The binder covers a surface of a Nitrosomonas toxin made up of one side of a helix, the loop that follows it, and parts of the neighbouring strands and loops. This surface mixes exposed hydrophobic side chains with charged groups and backbone atoms available for hydrogen bonding. The binder is an antibody Fv, with a heavy chain (HC) and a light chain (LC). All structures and outcomes described here are computed predictions, and none has been tested in the laboratory.

Target sequence: MPRFIVAPRAREDIKKIGRYTRKKWGGKQSDKYLRGLEQRFQWLTDNPRIGSNRDEIKEGYHSFLYEKHTVFYTVTTNGDVNIIGIVGPGQSLNKYFN

Starting Fv: VH: EVQLVQSGAEVKKPGASVKVSCKASGYTDDLPKTYWVRQAPGQGLEWIGEIITDENKTNFNEKFKSRATLTVDTSTSTAYLELSSLRSEDTAVYYCARGPGGRYWGQGTLVTVSS VL: DIQMTQSPSSLSASVGDRVTITCKASQNIYSFLAWFQQKPGKAPKGLIRSASTLLSGVPSRFSGSGSGTDFTLTISSLQPEDFATYYCQQRYDYPLTFGQGTKVEIK

Co-folded model of the target and the binder:
Amino acid sequence: MPRFIVAPRAREDIKKIGRYTRKKWGGKQSDKYLRGLEQRFQWLTDNPRIGSNRDEIKEGYHSFLYEKHTVFYTVTTNGDVNIIGIVGPGQSLNKYFN
Amino acid sequence: EVQLVQSGAEVKKPGASVKVSCKASGYTDDLPKTYWVRQAPGQGLEWIGEIITDENKTNFNEKFKSRATLTVDTSTSTAYLELSSLRSEDTAVYYCARGPGGRYWGQGTLVTVSS
Amino acid sequence: DIQMTQSPSSLSASVGDRVTITCKASQNIYSFLAWFQQKPGKAPKGLIRSASTLLSGVPSRFSGSGSGTDFTLTISSLQPEDFATYYCQQRYDYPLTFGQGTKVEIK
Repeated sequence: MPRFIVAPRAREDIKKIGRYTRKKWGGKQSDKYLRGLEQRFQWLTDNPRIGSNRDEIKEGYHSFLYEKHTVFYTVTTNGDVNIIGIVGPGQSLNKYFN
Repeated sequence: EVQLVQSGAEVKKPGASVKVSCKASGYTDDLPKTYWVRQAPGQGLEWIGEIITDENKTNFNEKFKSRATLTVDTSTSTAYLELSSLRSEDTAVYYCARGPGGRYWGQGTLVTVSS
Repeated sequence: DIQMTQSPSSLSASVGDRVTITCKASQNIYSFLAWFQQKPGKAPKGLIRSASTLLSGVPSRFSGSGSGTDFTLTISSLQPEDFATYYCQQRYDYPLTFGQGTKVEIK
């Protein structure tokens, strides 16, 4: 039973990453990249403070780097990990969140 | 299946350093984090710290931060704990662990610090 | 630091008994708690993560419950191989502290 929740926006971010990586590197490398990303989500359910504090964006926000992407998440009041967004190297954090 | 094999027992004098290795074998692509825990004779478990390979990031128990160094050699799938300025109270079995919830553990390395 | 206090420190039980071990955190750790088993001369073994999720290969007689500050490990029917020391560990905030342990001995 998963203990992380992927928000709708983050789900769309993952789909975009999958399309980009599949086109650029092929299906095998894309699947490996996405599998690694999901495994990183599992690590958050084991130890949620492993990521960096990002309260400057919004109170309670955290992030971690996975390869070329920065994953943003929160811990809900129920103790679940909410994956709120995934931002690539060329994207503006201000535009993404504001 | 993942196996963690640690280096052998060490006897050190106060003031010396020790470097404990932890080699992972089996399929390990998705295990980016190694934890270190120690256990003094007859005592409980004490978390030392961890290293996250992908980010080259470490988190330490403040007690060890000034004396401990964690590294990983990805080409050999080997993690290292180095502890300097050893004291007699550092006598313990040192363990490495990997996997969510501490699924995989090394066999332990006894470090004895005595005059 | 978040302190983890286990109860009892030791207990004696017979094969077939239901055993309950508690772990209390000094502050809210939600469900970020793991349970470990350690036999004499052996490395610890992970049993449960996230308070209630059994690790692969762990017998179903082990269960974990609780959230917030109060947590319980239950062994529904104690087996000979279950005589060991059990530790909880909070994984919510650094440092990732362990409880002092609970030794389960044969009666």

Numbering runs sequentially along each chain. Binder residues are marked HC or LC, and unmarked residues belong to the target.

In the starting model, the heavy chain lies against Gln39, Arg40, Trp43, Ile50 and Leu65, while the light chain covers Thr45 through Arg49 and reaches Gly79. Salt bridges join HC Asp54 to Arg40, LC Arg91 to Asp46, and LC Asp93 to Arg49. Each mutant is built on and compared with the baseline, the best design up to that point.

## Mutant 1: HC positions 52 and 99

HC Ile52Leu/Gly99Ile has a strongly negative predicted effect, and both changes are dropped. In the baseline, HC Ile52 in CDR-H2 rests against Ile50, and HC Gly99 in CDR-H3 only grazes Trp43. The mutant yields no reliable pose, so its contacts cannot be read. Leucine moves the branch point of the side chain, and isoleucine adds bulk and stiffness where glycine allowed flexibility. Either could disturb the fit, but the two cannot be separated here.

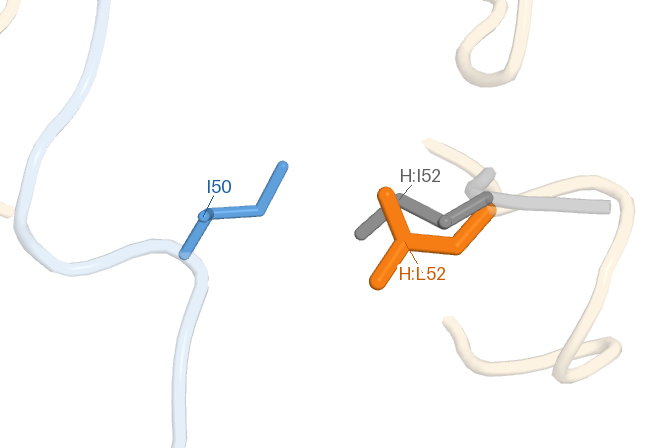
HC Ile52Leu is overlaid on the baseline pose beside Ile50, with the old side chain gray, the new one orange and the target blue. In every panel, a dashed line is a polar contact in that particular model; the description keeps to bonds found in a majority of the models.

## Mutant 2: HC position 57

For HC Lys57Arg, the predicted effect is positive, and the mutant becomes the baseline. The lysine in CDR-H2 donates a hydrogen bond to the backbone of Ile50. Arginine keeps that bond and adds one to Ser52, probably because its broad guanidinium group can serve two acceptors at once. Nearby, HC Asp30 trades a hydrogen bond to Gln39 for one to Trp43, HC Pro32 meets Phe64, and HC Pro100 meets Asp46, while LC Tyr30 loses touch with Thr77.

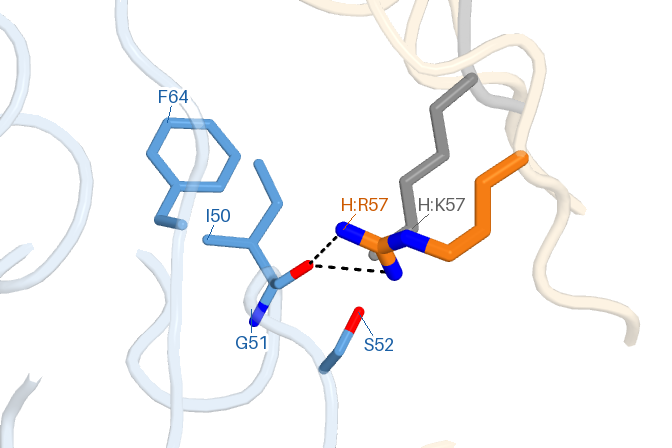
HC Lys57Arg is shown with Ile50, Gly51, Ser52 and Phe64 of the target.

## Mutant 3: HC positions 50 and 100

The prediction for HC Glu50Arg/Pro100Asp is negative, so the baseline stands. In CDR-H2, a glutamate that hardly reaches Asn47 becomes an arginine lying against Ile50. In CDR-H3, the proline covers Trp43 and Asp46, whereas the aspartate leaves Trp43 and puts its negative charge close to that of Asp46. Hydrogen bonds from HC Asp30 to Trp43 and HC Lys33 to Asn47 also disappear. Charge repulsion is a plausible cause, although the new arginine may share the blame.

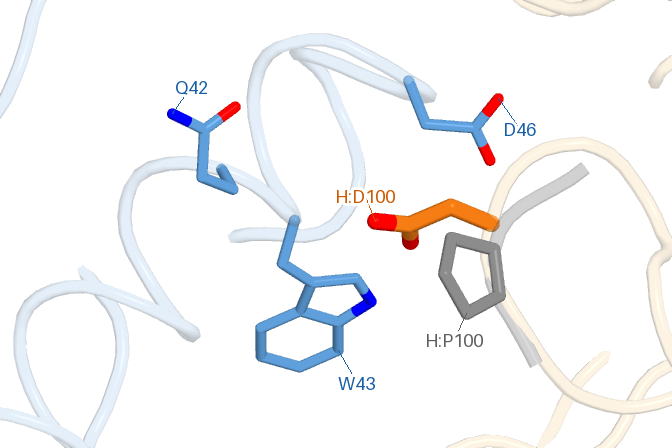
HC Pro100Asp is shown near Gln42, Trp43 and Asp46.

## Mutant 4: LC position 30

LC Tyr30Ser gives a negative predicted effect and is not kept. The tyrosine in CDR-L1 lies against Asn78 and Gly79. Serine instead hydrogen bonds to the backbone of these residues, and LC Tyr92 loses its contact with Pro48. New hydrogen bonds need not be a net gain, because exposed backbone already bonds to water. Here they seem to be worth less than the surface the ring covers.

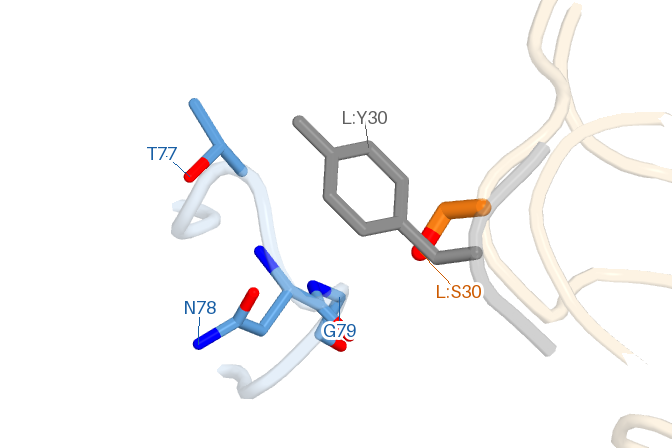
LC Tyr30Ser is shown beside Thr77, Asn78 and Gly79.

## Mutant 5: LC positions 32 and 92

With LC Phe32Met/Tyr92Val, the predicted effect is strongly negative, and the baseline is unchanged. LC Phe32 in CDR-L1 normally contacts Pro2, Thr45 and Pro48, and LC Tyr92 in CDR-L3 also leans on Pro48. The mutant cannot be placed on the target with confidence. Flat aromatic rings stack well against proline, so removing both probably strips Pro48 of its partners, though this mutant cannot show which loss matters more.

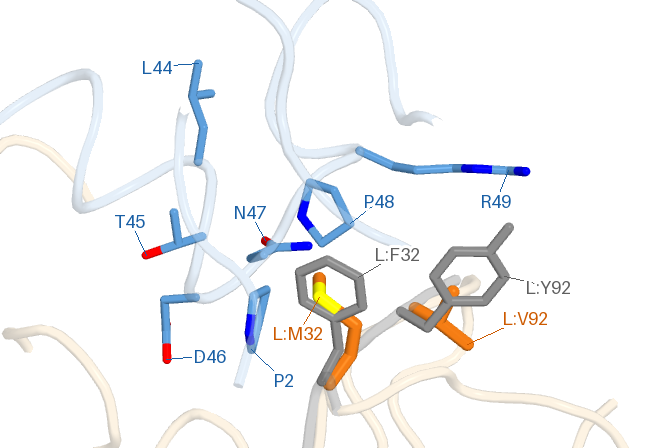
LC Phe32Met/Tyr92Val is overlaid on the baseline pose, with Pro2 and the stretch from Leu44 to Arg49.

## Mutant 6: LC position 32

LC Phe32Tyr is predicted to have a positive effect and is carried forward. Tyrosine preserves the ring's contacts with Pro2, Thr45 and Pro48, extends them to Asp46 and Gly79, and forms a hydrogen bond to the Gly79 backbone. The gain comes despite HC Pro32 parting from Phe64. Unlike the serine of mutant 4, this change adds a hydrogen bond without giving up a ring, which likely explains the different result.

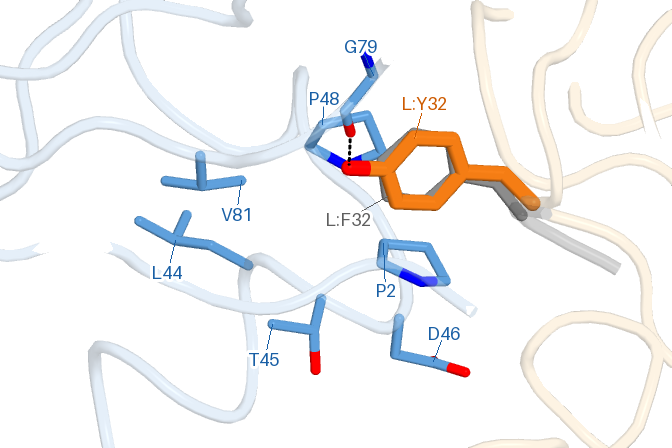
LC Phe32Tyr is shown among target residues including Pro2, Thr45, Asp46, Pro48 and Gly79.

## Mutant 7: HC position 100

HC Pro100Ile also has a positive predicted effect, making it the new baseline. Proline contacts Trp43 and Asp46, and isoleucine holds both while reaching Gln42 as well. Elsewhere, HC Pro32 regains Phe64 and HC Ile52 slips away from Ile50. A larger nonpolar side chain appears to cover this face of the helix more fully, without bringing a like charge up to Asp46.

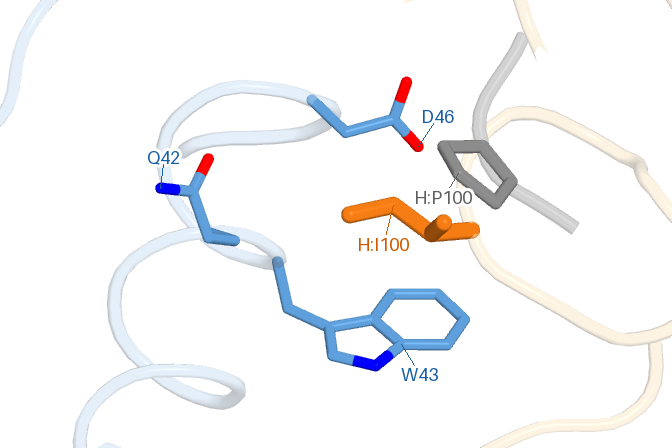
HC Pro100Ile is shown against Gln42, Trp43 and Asp46.

## Mutant 8: HC position 100

The predicted effect of HC Ile100Leu is essentially neutral, and isoleucine stays. Leucine touches the same residues: Gln42, Trp43 and Asp46. Since the two side chains match in size but differ in branching, this site seems to respond to nonpolar bulk more than to exact shape.

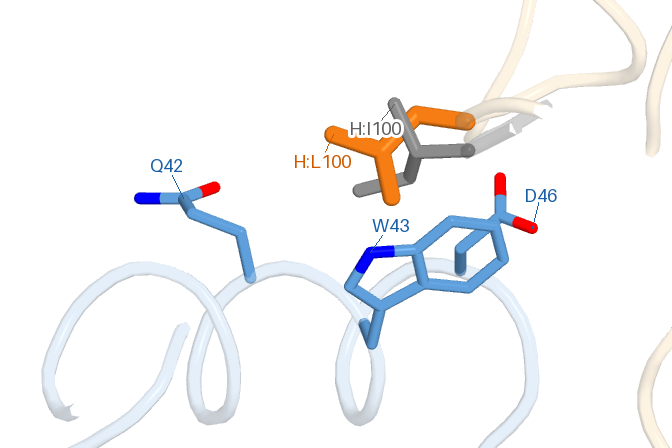
HC Ile100Leu is shown with Gln42, Trp43 and Asp46.

## Mutant 9: LC position 52

LC Ser52Val comes out about neutral in the prediction and is not adopted. The serine in CDR-L2 just brushes Met1. Valine makes fuller contact with it, while LC Tyr32 loses its packing against Gly79. The gain and loss may cancel, or a chain terminus, which is often mobile, may simply offer little to hold.

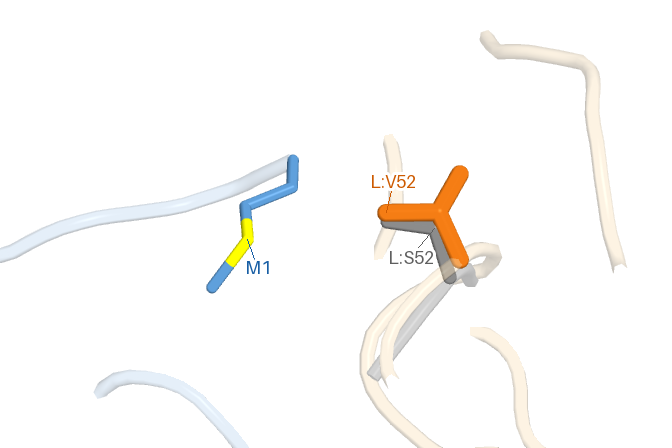
LC Ser52Val is shown next to Met1 of the target.

## Mutant 10: LC position 32

For LC Tyr32Met, the predicted effect is strongly negative, so tyrosine remains. The baseline ring touches Pro2, Thr45, Asp46, Pro48 and Gly79, and bonds to the Gly79 backbone. With methionine, no dependable pose emerges. Phenylalanine supports a pose without the hydroxyl, so the missing ring is the likelier cause, and a flexible hydrophobic chain seems unable to replace it. The methionine alone may therefore have been enough to undo mutant 5.

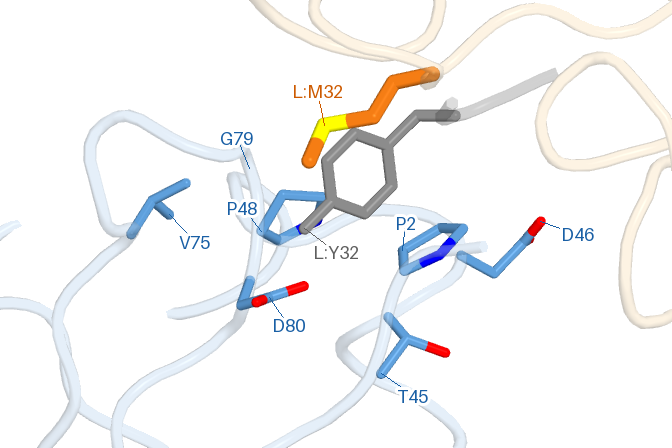
LC Tyr32Met is shown with target residues including Pro2, Thr45, Asp46, Pro48 and Gly79.

## Mutant 11: HC positions 32 and 53

HC Pro32Phe/Thr53Ile brings a positive predicted effect, and both changes enter the baseline. In CDR-H1, the proline contacts Arg40, Trp43 and Phe64, and phenylalanine adds Ile50 to these. HC Ile52 and LC Tyr94 now press on Ile50 too, although HC Glu55 loses a hydrogen bond to Ser52 and LC Ser31 leaves Met1. HC position 53, in CDR-H2, makes no lasting target contact with either side chain. Fuller coverage of the hydrophobic patch is an attractive explanation, but HC Ile53 could help indirectly, and neither change is tested alone.

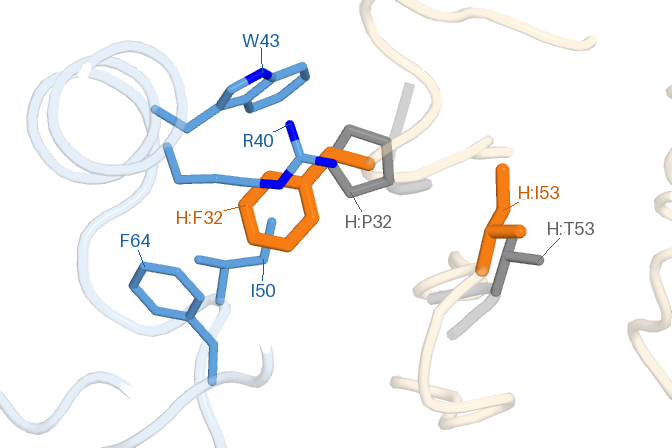
HC Pro32Phe/Thr53Ile is shown with Arg40, Trp43, Ile50 and Phe64.

## Mutant 12: HC position 59

The effect predicted for HC Asn59Ala is negative, and the change is discarded. The asparagine in CDR-H2 only skims Ile50, and alanine has no stable contact, so direct interactions explain little. The larger losses lie elsewhere: HC Phe32 leaves Phe64, HC Lys33 stops bonding to Asn47, and HC Arg57 no longer lies against Ser52. The asparagine may help hold its neighbours in position.

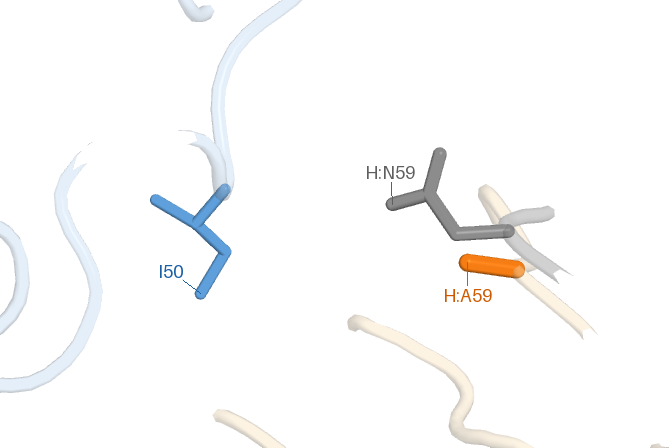
HC Asn59Ala is shown near Ile50.

## Mutant 13: HC position 33

HC Lys33Asp leads to a negative predicted effect, leaving the baseline in place. The lysine in CDR-H1 lies along Trp43 and Ile50 and hydrogen bonds to Asn47. Aspartate still touches Ile50, but bonds to Trp43 instead of Asn47. HC Phe32 shifts from Ile50 and Phe64 toward Gln39, which also gains a hydrogen bond from HC Asp29. Lysine probably fits better because its long hydrocarbon stem covers nonpolar surface while its tip reaches a polar partner. The charge reversal may also contribute.

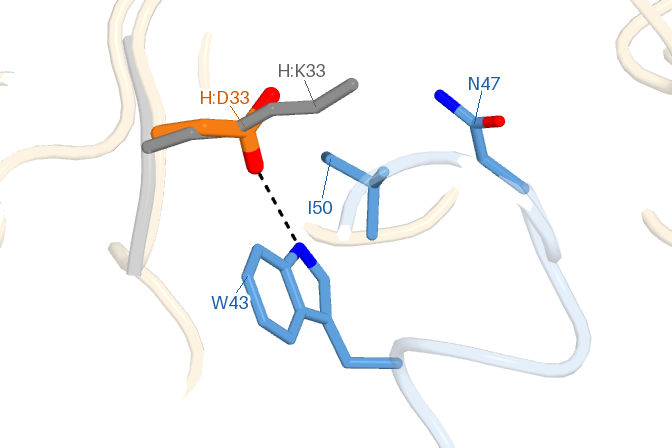
HC Lys33Asp is shown with Trp43, Asn47 and Ile50.

## Mutant 14: HC position 57

With HC Arg57Leu, the predicted effect is negative, and arginine is retained. Arginine runs along Gly51 and Ser52, bonding to Ser52 and the Ile50 backbone. Leucine makes neither bond and scarcely reaches Ser52, and HC Phe32 loses Phe64. The order of preference, with arginine above both lysine and leucine, suggests a need for a long side chain that can donate several hydrogen bonds.

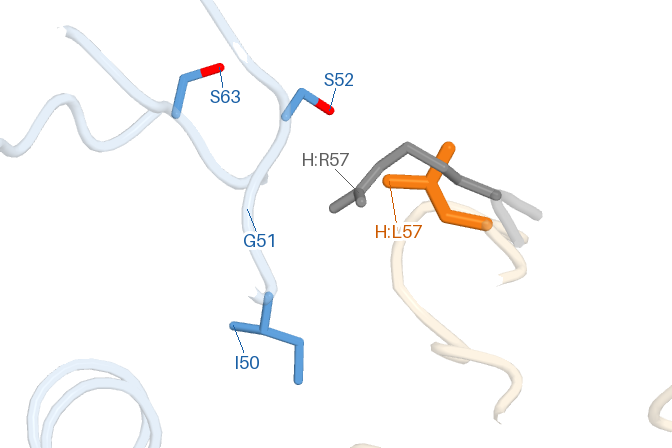
HC Arg57Leu is shown beside Ile50, Gly51, Ser52 and Ser63.

## Mutant 15: HC position 52

HC Ile52Tyr has a negative predicted effect and is set aside. Isoleucine contacts Ile50, whereas tyrosine reaches both Ile50 and Phe64. However, HC Phe32 loses Phe64, and HC Arg57 loses its packing on Ser52. The larger ring appears to displace its neighbours, gaining a contact at their expense.

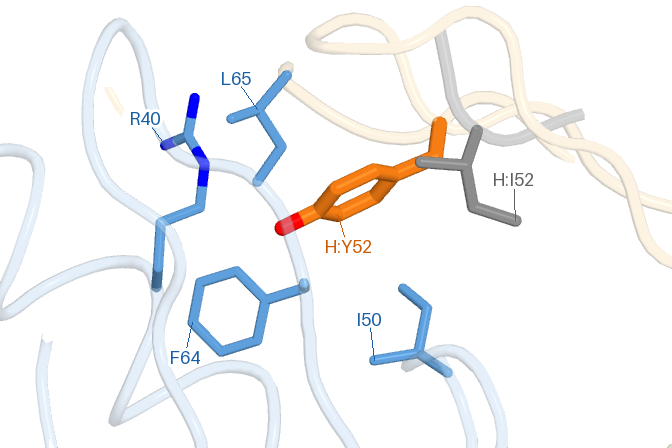
HC Ile52Tyr is shown with Arg40, Ile50, Phe64 and Leu65.

## The resulting design

The best design overall is mutant 11, which carries HC Pro32Phe/Thr53Ile/Lys57Arg/Pro100Ile and LC Phe32Tyr. Its interface is modelled with confidence, and the predicted effect relative to the start is strongly positive.

Final Fv: VH: EVQLVQSGAEVKKPGASVKVSCKASGYTDDLFKTYWVRQAPGQGLEWIGEIIIDENRTNFNEKFKSRATLTVDTSTSTAYLELSSLRSEDTAVYYCARGIGGRYWGQGTLVTVSS VL: DIQMTQSPSSLSASVGDRVTITCKASQNIYSYLAWFQQKPGKAPKGLIRSASTLLSGVPSRFSGSGSGTDFTLTISSLQPEDFATYYCQQRYDYPLTFGQGTKVEIK

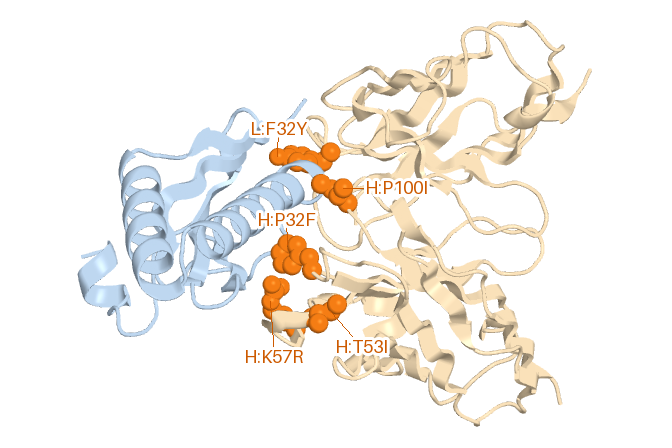
The final complex is shown with the target pale blue, the binder pale orange and the side chains that differ from the start as orange spheres.

The predictions favor a binder that covers two nonpolar regions. Around Trp43, Ile50 and Phe64, they favor the long lysine at HC 33, isoleucine at HC 52, and isoleucine or leucine at HC 100, with phenylalanine at HC 32 supported only alongside HC Ile53. Around Pro2, Thr45, Pro48 and Gly79, they favor aromatic rings at LC 30 and especially LC 32, where tyrosine also bonds to the backbone. At the polar border, arginine at HC 57 and asparagine at HC 59 are preferred. The salt bridges to Arg40, Asp46 and Arg49 persist in the final model, though their value is untested.

The predictions argue against replacing the light-chain rings with small or flexible side chains, shortening HC 33, 57 or 59, and crowding HC 52. More tentatively, they also disfavor an acidic side chain next to Asp46. Added contacts appear most useful when the surrounding ones survive.